Mutating a nanobody against an MmcB-related protein

The target was a protein from Alphaproteobacteria related to the DNA repair protein MmcB.

Target sequence, possibly a single domain: MSATPLLTLSLSPVDGPRPETTRRITRGVARLMVDLGHAPLVEVALPNGRRADVMALGPRGEIVICEVKSSLEDYRCDRKWGDYAPFCDRFYFAVSTGFPHTVLPDEVGLIVADDFGGAILRDSGPQPLAPARRKALTIAFARLAAFRRPF

Starting nanobody, numbered sequentially rather than by an antibody scheme: QVQLQESGGGLVQAGGSLRLSCAASGRTSSINDMGWFRQAPGKEREFVATVTWSSGRTVYADFVKGRFTLSRDNAKNMVYLQMNSLKPEDTAVYYCGAGVGSGYSGFTDYKWYWGQGTQVTVSS

Here is the predicted structure of the unmutated complex.
Amino acid sequence: MSATPLLTLSLSPVDGPRPETTRRITRGVARLMVDLGHAPLVEVALPNGRRADVMALGPRGEIVICEVKSSLEDYRCDRKWGDYAPFCDRFYFAVSTGFPHTVLPDEVGLIVADDFGGAILRDSGPQPLAPARRKALTIAFARLAAFRRPF
Amino acid sequence: QVQLQESGGGLVQAGGSLRLSCAASGRTSSINDMGWFRQAPGKEREFVATVTWSSGRTVYADFVKGRFTLSRDNAKNMVYLQMNSLKPEDTAVYYCGAGVGSGYSGFTDYKWYWGQGTQVTVSS
Repeated sequence: MSATPLLTLSLSPVDGPRPETTRRITRGVARLMVDLGHAPLVEVALPNGRRADVMALGPRGEIVICEVKSSLEDYRCDRKWGDYAPFCDRFYFAVSTGFPHTVLPDEVGLIVADDFGGAILRDSGPQPLAPARRKALTIAFARLAAFRRPF
Repeated sequence: QVQLQESGGGLVQAGGSLRLSCAASGRTSSINDMGWFRQAPGKEREFVATVTWSSGRTVYADFVKGRFTLSRDNAKNMVYLQMNSLKPEDTAVYYCGAGVGSGYSGFTDYKWYWGQGTQVTVSS
């Protein structure tokens, strides 16, 4: 599936600041992940050049990616959201509480969020990672999390 | 096996108020979220307000904008929706829902379970 030989997550700083609305939704999604027992990282650079808005690791190794769509234009400009599939067991769009949900593909999970929290409105059918790939991504996730801590 | 029972619906004049109640029973220990959704005739069910059970965090749809307040009683597995400043466009069947994930993740096979619904009708 993925052509990249690297199963590591980049330590390089991600480009540019996010719009404030995207940061607010991202915070709500991260809080939801924590509430549901998943440990989140935000703005994760993936080996294929994409940047996951939220990547979360579950207590049994399930990997979830959430892509924040703060506006209809944001969704229309991003034609490559399927590129996240090699890096997660479940994929969700995360949208604001005012976003028109019907424009999103039915086969993708849906989260609604604001700055304070979120809710899963539609489950993502699982596409389980192969065990070896899950292990490699789990290690990369843990290393990224550890290297990001300030002193 | 979560069962949900709504109450409190009815007919009210525009500008009025209603308070909806919902009791959860059965396998309530698996509930991650509770909340309210609504469905008007010929429309899809839409999110109104939810609370995450572990944290108490709430999320509200934009169209309720401070008019509705969700509250909960954890000991009784109940949620309440106080609906103020009601408008004719709030007319719908209101469903109490419980979001349930399986296993350790709270995420696996996440599914909403619904009550039978309670009718809210707002006349002008």

None of these binders was made or tested; structures and binding effects alike are predictions.

The first design changed Y to H at position 104, in the binder's CDR3 loop, and predicted binding was about unchanged. Tyrosine had rested against target R60, and histidine kept that contact while adding a hydrogen bond to it. The extra bond brought no evident benefit, so the starting nanobody remained the running best.

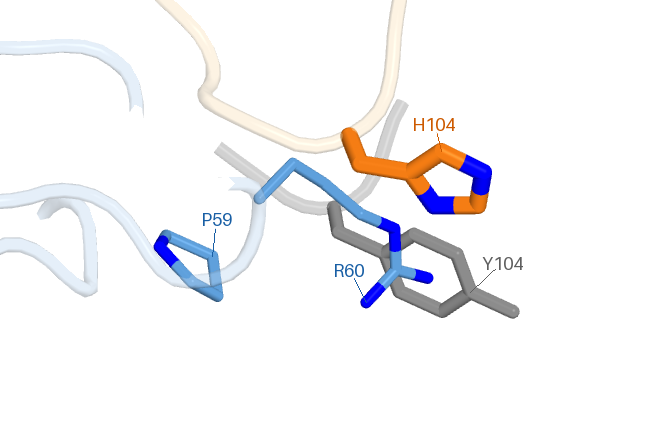
Y to H at position 104, with the old side chain gray, the new one orange, and target P59 and R60 blue. Only one of the repeated predictions is pictured each time, with dashes for its possible hydrogen bonds; only those that persist from model to model count as bonds in the text.

With S to T at position 55, in CDR2, the modelled interaction got weaker. Serine had hydrogen-bonded to target D35, whereas threonine hardly reached it, and binder V59 also lost contact with target G117. Threonine still has a hydroxyl, but its extra methyl may have made that group harder to aim.

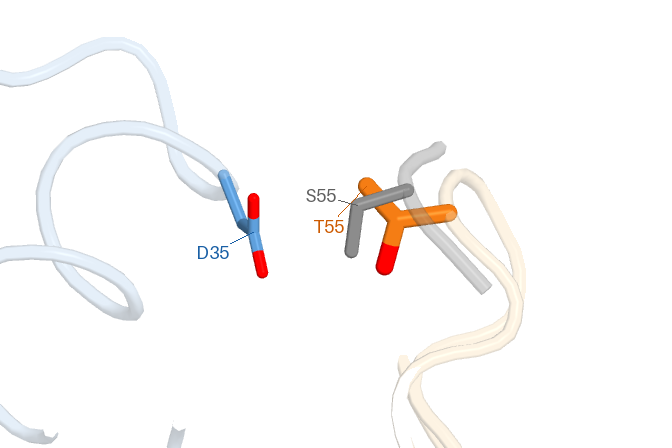
S to T at position 55, beside target D35.

Mutating R to L at position 57, also in CDR2, greatly reduced predicted binding. Arginine had lain against target R31 and formed a salt bridge with target D35. Leucine is shorter and uncharged, so it may have given up those interactions without supplying others. The variant could not be placed reliably on the target, which left this explanation tentative.

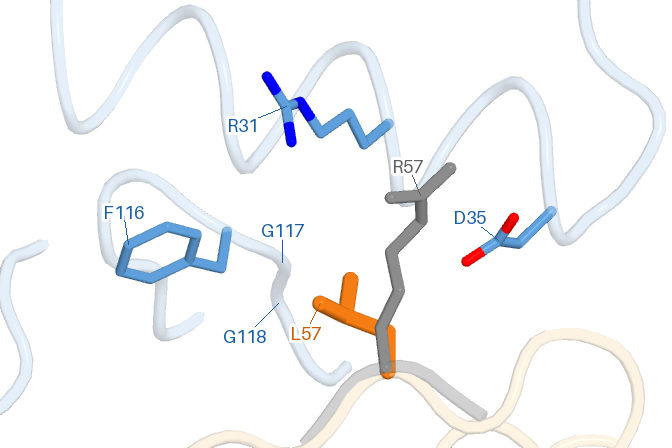
R to L at position 57, overlaid on the earlier pose near target R31, D35 and F116.

For T to S at position 52, in CDR2, the predicted effect was positive. Threonine had only pressed against target D35, while serine hydrogen-bonded to it, perhaps because the smaller side chain could turn more freely toward the carboxylate. Binder D62, in the framework, also gained a backbone-to-backbone hydrogen bond with target T97. This design became the running best.

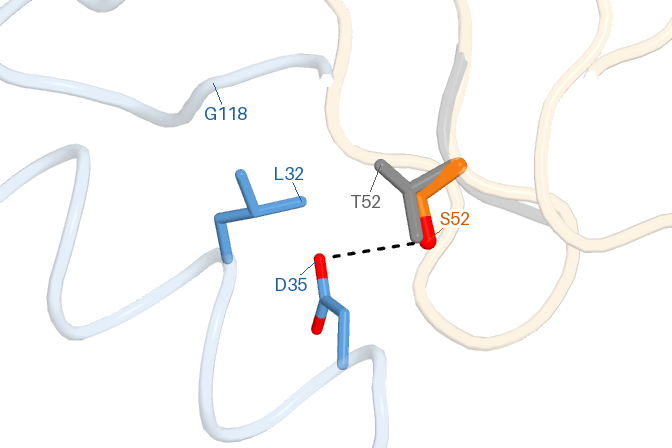
T to S at position 52, with target L32, D35 and G118.

The next design changed G to I at position 106, in CDR3, and the modelled interaction got much weaker. Glycine had made no consistent target contact. Isoleucine reached target L36, but the backbone bond between binder D62 and target T97 disappeared. A branched residue may have distorted a loop shape that glycine allowed, at a cost greater than the hydrophobic contact repaid.

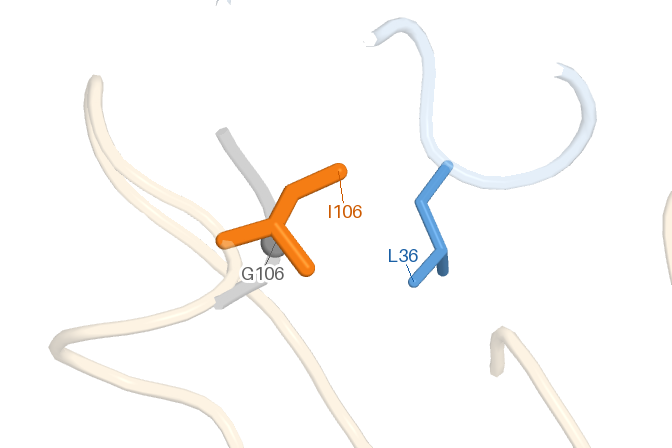
G to I at position 106, next to target L36.

G to T at position 103, in the same loop, improved predicted binding. Glycine had lacked a stable partner and threonine only grazed target R60, so direct contact explained little. Nearby, binder F107 left target M33 and L36 for E62, D89 and P126, and binder Y104 came off R60. The benefit may therefore have come from a rearranged CDR3. T103 joined S52 in the running best.

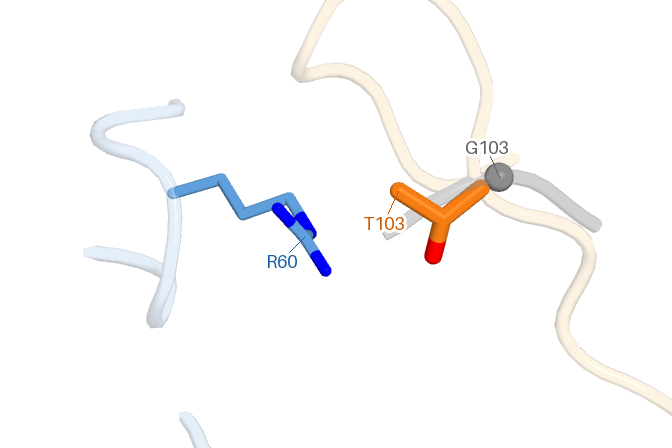
G to T at position 103, near target R60.

One design combined D to Q at position 33, in CDR1, with F to Y at position 107, in CDR3, and the modelled interaction got stronger. Aspartate had merely brushed target L36, whereas the longer, neutral glutamine lay against target A119 and hydrogen-bonded to the backbone of I120. Tyrosine kept the ring's contacts with target E62, D89, P126 and P128, and its hydroxyl allowed a hydrogen bond to R134.

Elsewhere, binder K65 gained a salt bridge with target D114, and binder Y110 traded packing against target D123 for L36. Neither mutation could take the credit alone, and both were carried into the running best.

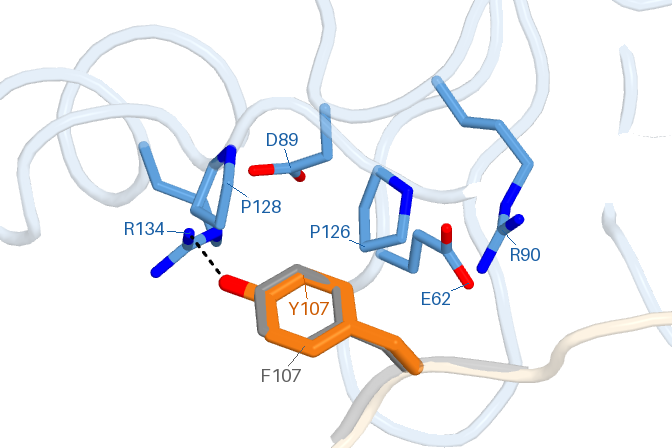
F to Y at position 107, among target E62, D89, P126, P128 and R134.

Pairing R to Y at position 57 with V to Q at position 59, both in CDR2, had a strongly negative predicted effect. Tyrosine gave up arginine's contacts with target R31 and D35, instead hydrogen-bonding to D114 and lying against F116 and G117. Valine had covered target G117 and G118; glutamine touched G118 and bonded to the G117 backbone. Binder S55 also lost its bond to D35, while binder S54 switched from that residue's backbone to its side chain. The damage could not be assigned to either mutation.

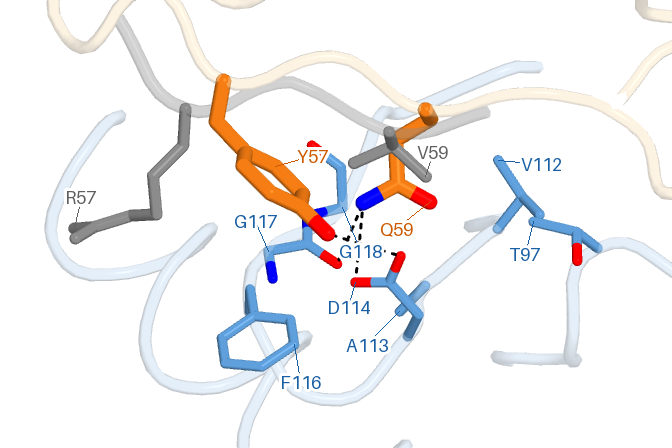
R to Y at position 57 and V to Q at position 59, with target D114, F116, G117 and G118.

On its own, V to N at position 59 sharply reduced predicted binding. No dependable bound structure emerged, so asparagine's contacts were unknown. Valine had sat on target G117 and G118, where the lack of side chains leaves the backbone accessible. A compact nonpolar group plausibly suited that surface better than an amide, which is costly to remove from water.

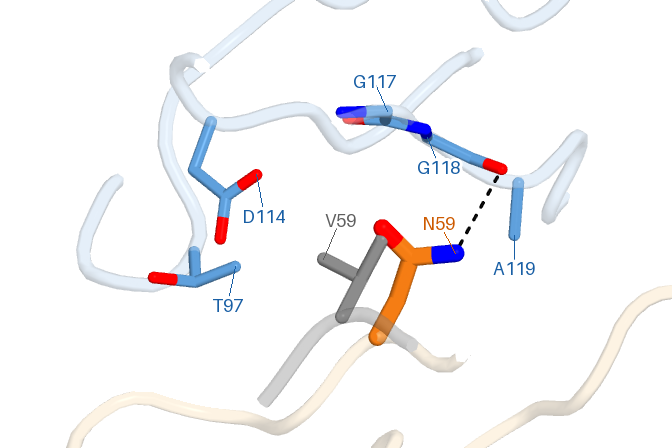
V to N at position 59, near target G117, G118 and A119.

Changing T to I at position 103 weakened the modelled interaction. Where threonine had scarcely met target R60, isoleucine settled against target M33, L36 and H38. Binder Y110, however, lost L36, and binder T108 lost its backbone hydrogen bond to target E62. The hydrophobic side chain may have found its patch at the expense of its CDR3 neighbours.

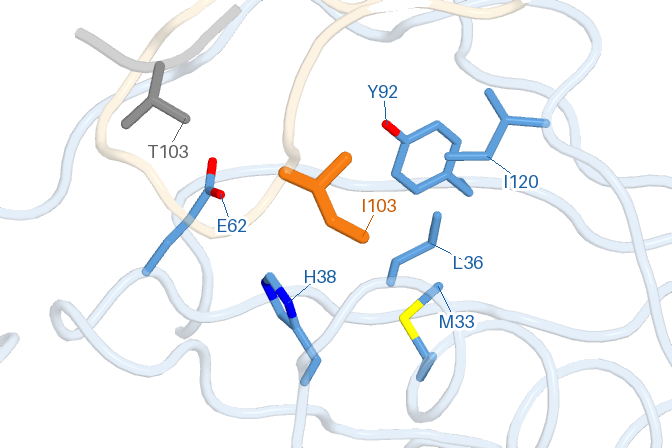
T to I at position 103, with the old binder overlaid on the new pose near target M33, L36 and H38.

For Q to E at position 33, the predicted effect was strongly negative. Glutamate kept glutamine's contact with target A119 and its bond to the I120 backbone, so the local contacts did not explain the drop. Among other shifts, binder K65 lost its salt bridge to target D114 and binder Y107 lost target P128. Since the two side chains are nearly identical in shape, partial burial of a negative charge was a plausible cause.

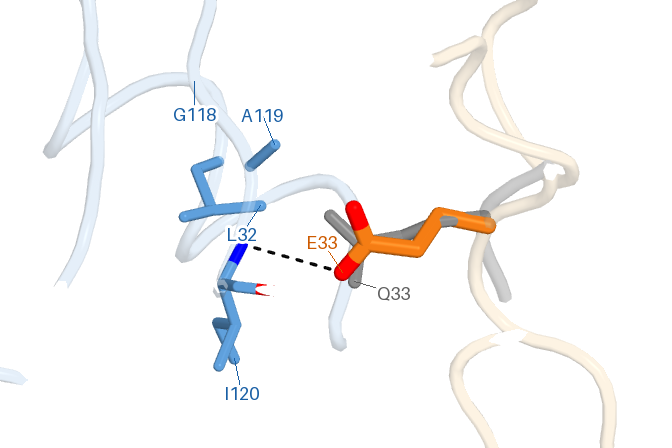
Q to E at position 33, beside target L32, A119 and I120.

Predicted binding was reduced by Y to E at position 107. Tyrosine had spread across target E62, D89, P126 and P128 and bonded to R134, while glutamate held no lasting contact. It had no ring to lay against the prolines, and the two acidic target residues may have repelled it.

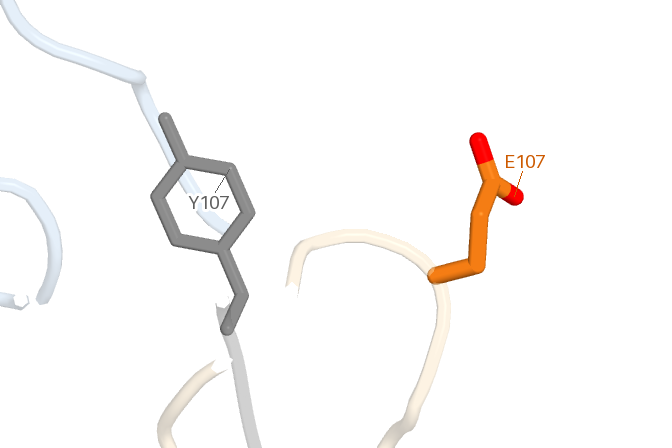
Y to E at position 107, with the old binder overlaid on the new pose and no target residue close enough to draw.

A reversion, S to T at position 52, left predicted binding essentially unchanged. Threonine still touched target D35 but lost the hydrogen bond, while binder Q33 gained one to the backbone of target G118. Serine's earlier advantage thus seemed to depend on the surrounding design. The running best kept S52.

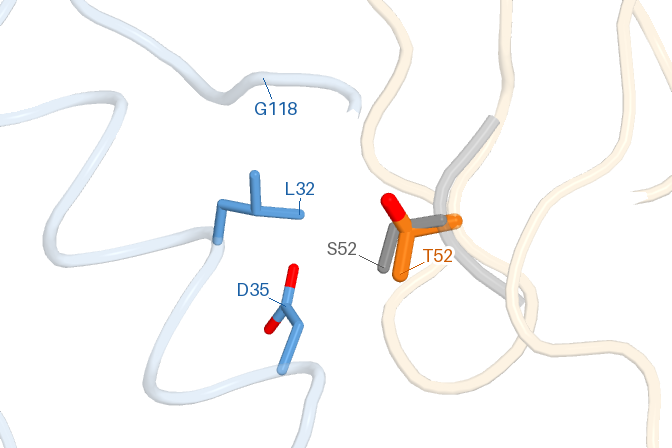
S to T at position 52, with target L32, D35 and G118.

With S to T at position 54, in CDR2, the modelled interaction stayed about as strong. Both residues hydrogen-bonded to the backbone of target D35. Threonine also leaned against D35 as binder S52 ceased to, apparently an even exchange, and the mutation was not retained.

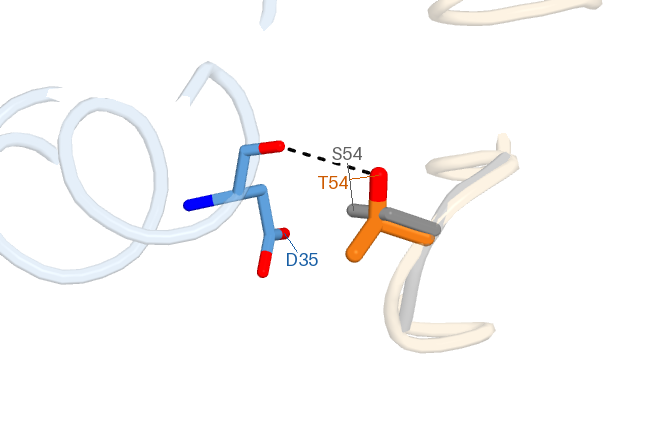
S to T at position 54, beside target D35.

The predicted effect of R to W at position 57 was roughly neutral. Tryptophan abandoned target R31 and the D35 salt bridge, hydrogen-bonded to D114, and lay against D114, F116 and G117. Binder K65 lost its own salt bridge to D114. Arginine was therefore replaceable, perhaps because a broad ring could recover on a neighbouring patch what leucine could not. R57 stayed in the running best.

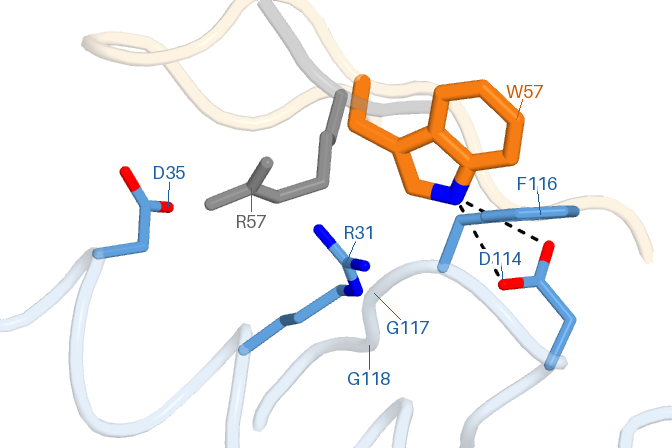
R to W at position 57, among target R31, D35, D114, F116 and G117.

After N to Y at position 32, in CDR1, predicted binding was about the same. Both side chains touched target L36, so the larger ring found no additional partner. A new hydrogen bond from binder W112 to the backbone of target L121 brought no net gain, and asparagine was kept.

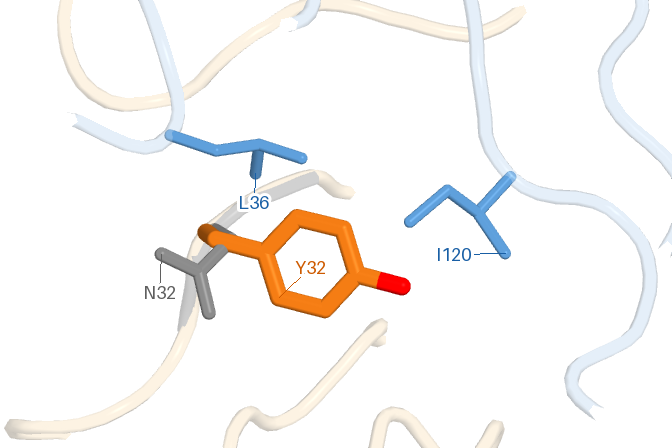
N to Y at position 32, near target L36 and I120.

Another design combined R to Y at position 57 with T to N at position 108, in CDR3, and the modelled interaction got far weaker. Tyrosine again exchanged target R31 and D35 for D114, F116 and G117. Threonine had made backbone hydrogen bonds to target E62 and R90, and asparagine kept only the one to R90. Both designs containing Y57 fared badly, which cast suspicion on it, but it was never tried alone, and tryptophan had made similar contacts without penalty.

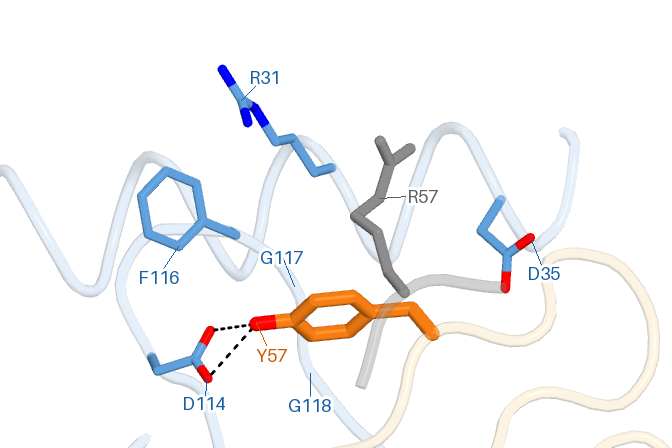
R to Y at position 57, with target R31, D35, D114, F116 and G117.

Mutating S to Y at position 55 left predicted binding practically unchanged, and the running best kept serine. The hydrogen bond to target D35 gave way to packing against V34 and D35. The ring's surface probably made up for the lost bond, whereas threonine at this position had offered almost nothing in return.

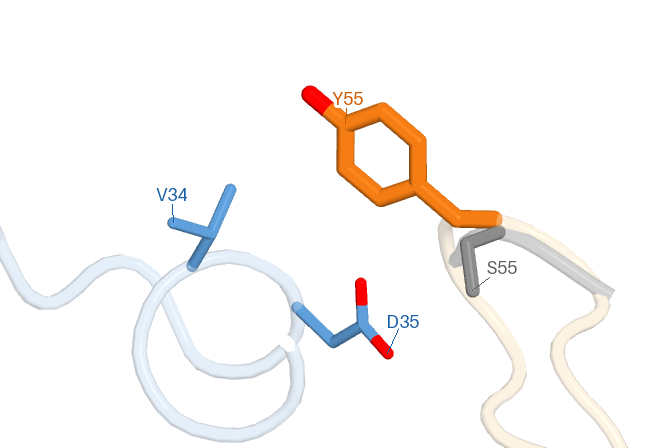
S to Y at position 55, beside target V34 and D35.

The best design overall carried D to Q at position 33, T to S at position 52, G to T at position 103 and F to Y at position 107. Its predicted binding was greatly improved over the start, and its interface was modelled with confidence.

Final sequence: QVQLQESGGGLVQAGGSLRLSCAASGRTSSINQMGWFRQAPGKEREFVATVSWSSGRTVYADFVKGRFTLSRDNAKNMVYLQMNSLKPEDTAVYYCGAGVGSTYSGYTDYKWYWGQGTQVTVSS

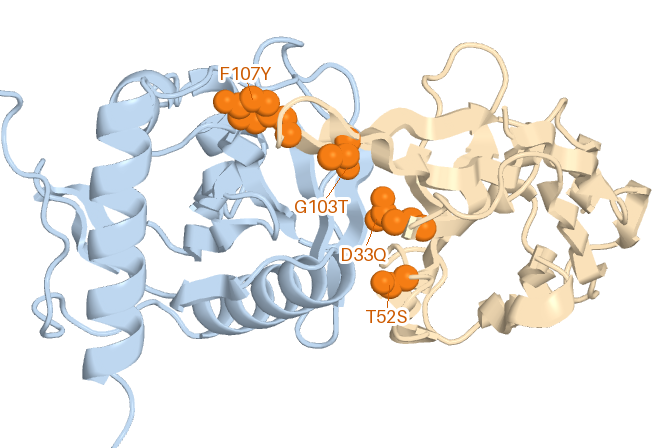
The whole final complex, with the target pale blue, the binder pale orange and the side chains that differ from the start as orange spheres.

Against this target, the predictions favored a CDR2 that surrounded target D35 with small hydrogen-bonding side chains at binder positions 52, 54 and 55 and an arginine at 57, although tyrosine at 55 or tryptophan at 57 served about as well. Along the target strand from G117 to L121, they favored a compact nonpolar residue at binder position 59 and a neutral amide at 33, alongside binder F37, F47, T50, Y110 and W112, which were never varied. Framework residues D62 and K65 added polar links to target T97 and D114.

In CDR3, the preferred arrangement had threonine at 103, glycine at 106 and an aromatic ring at 107 against target P126 and P128, with binder T108 and D109 engaging target R90. The predictions argued against glutamate at binder positions 33 or 107, isoleucine at 103 or 106, threonine at 55, leucine at 57 and asparagine at 59, and against both pairings that included tyrosine at 57.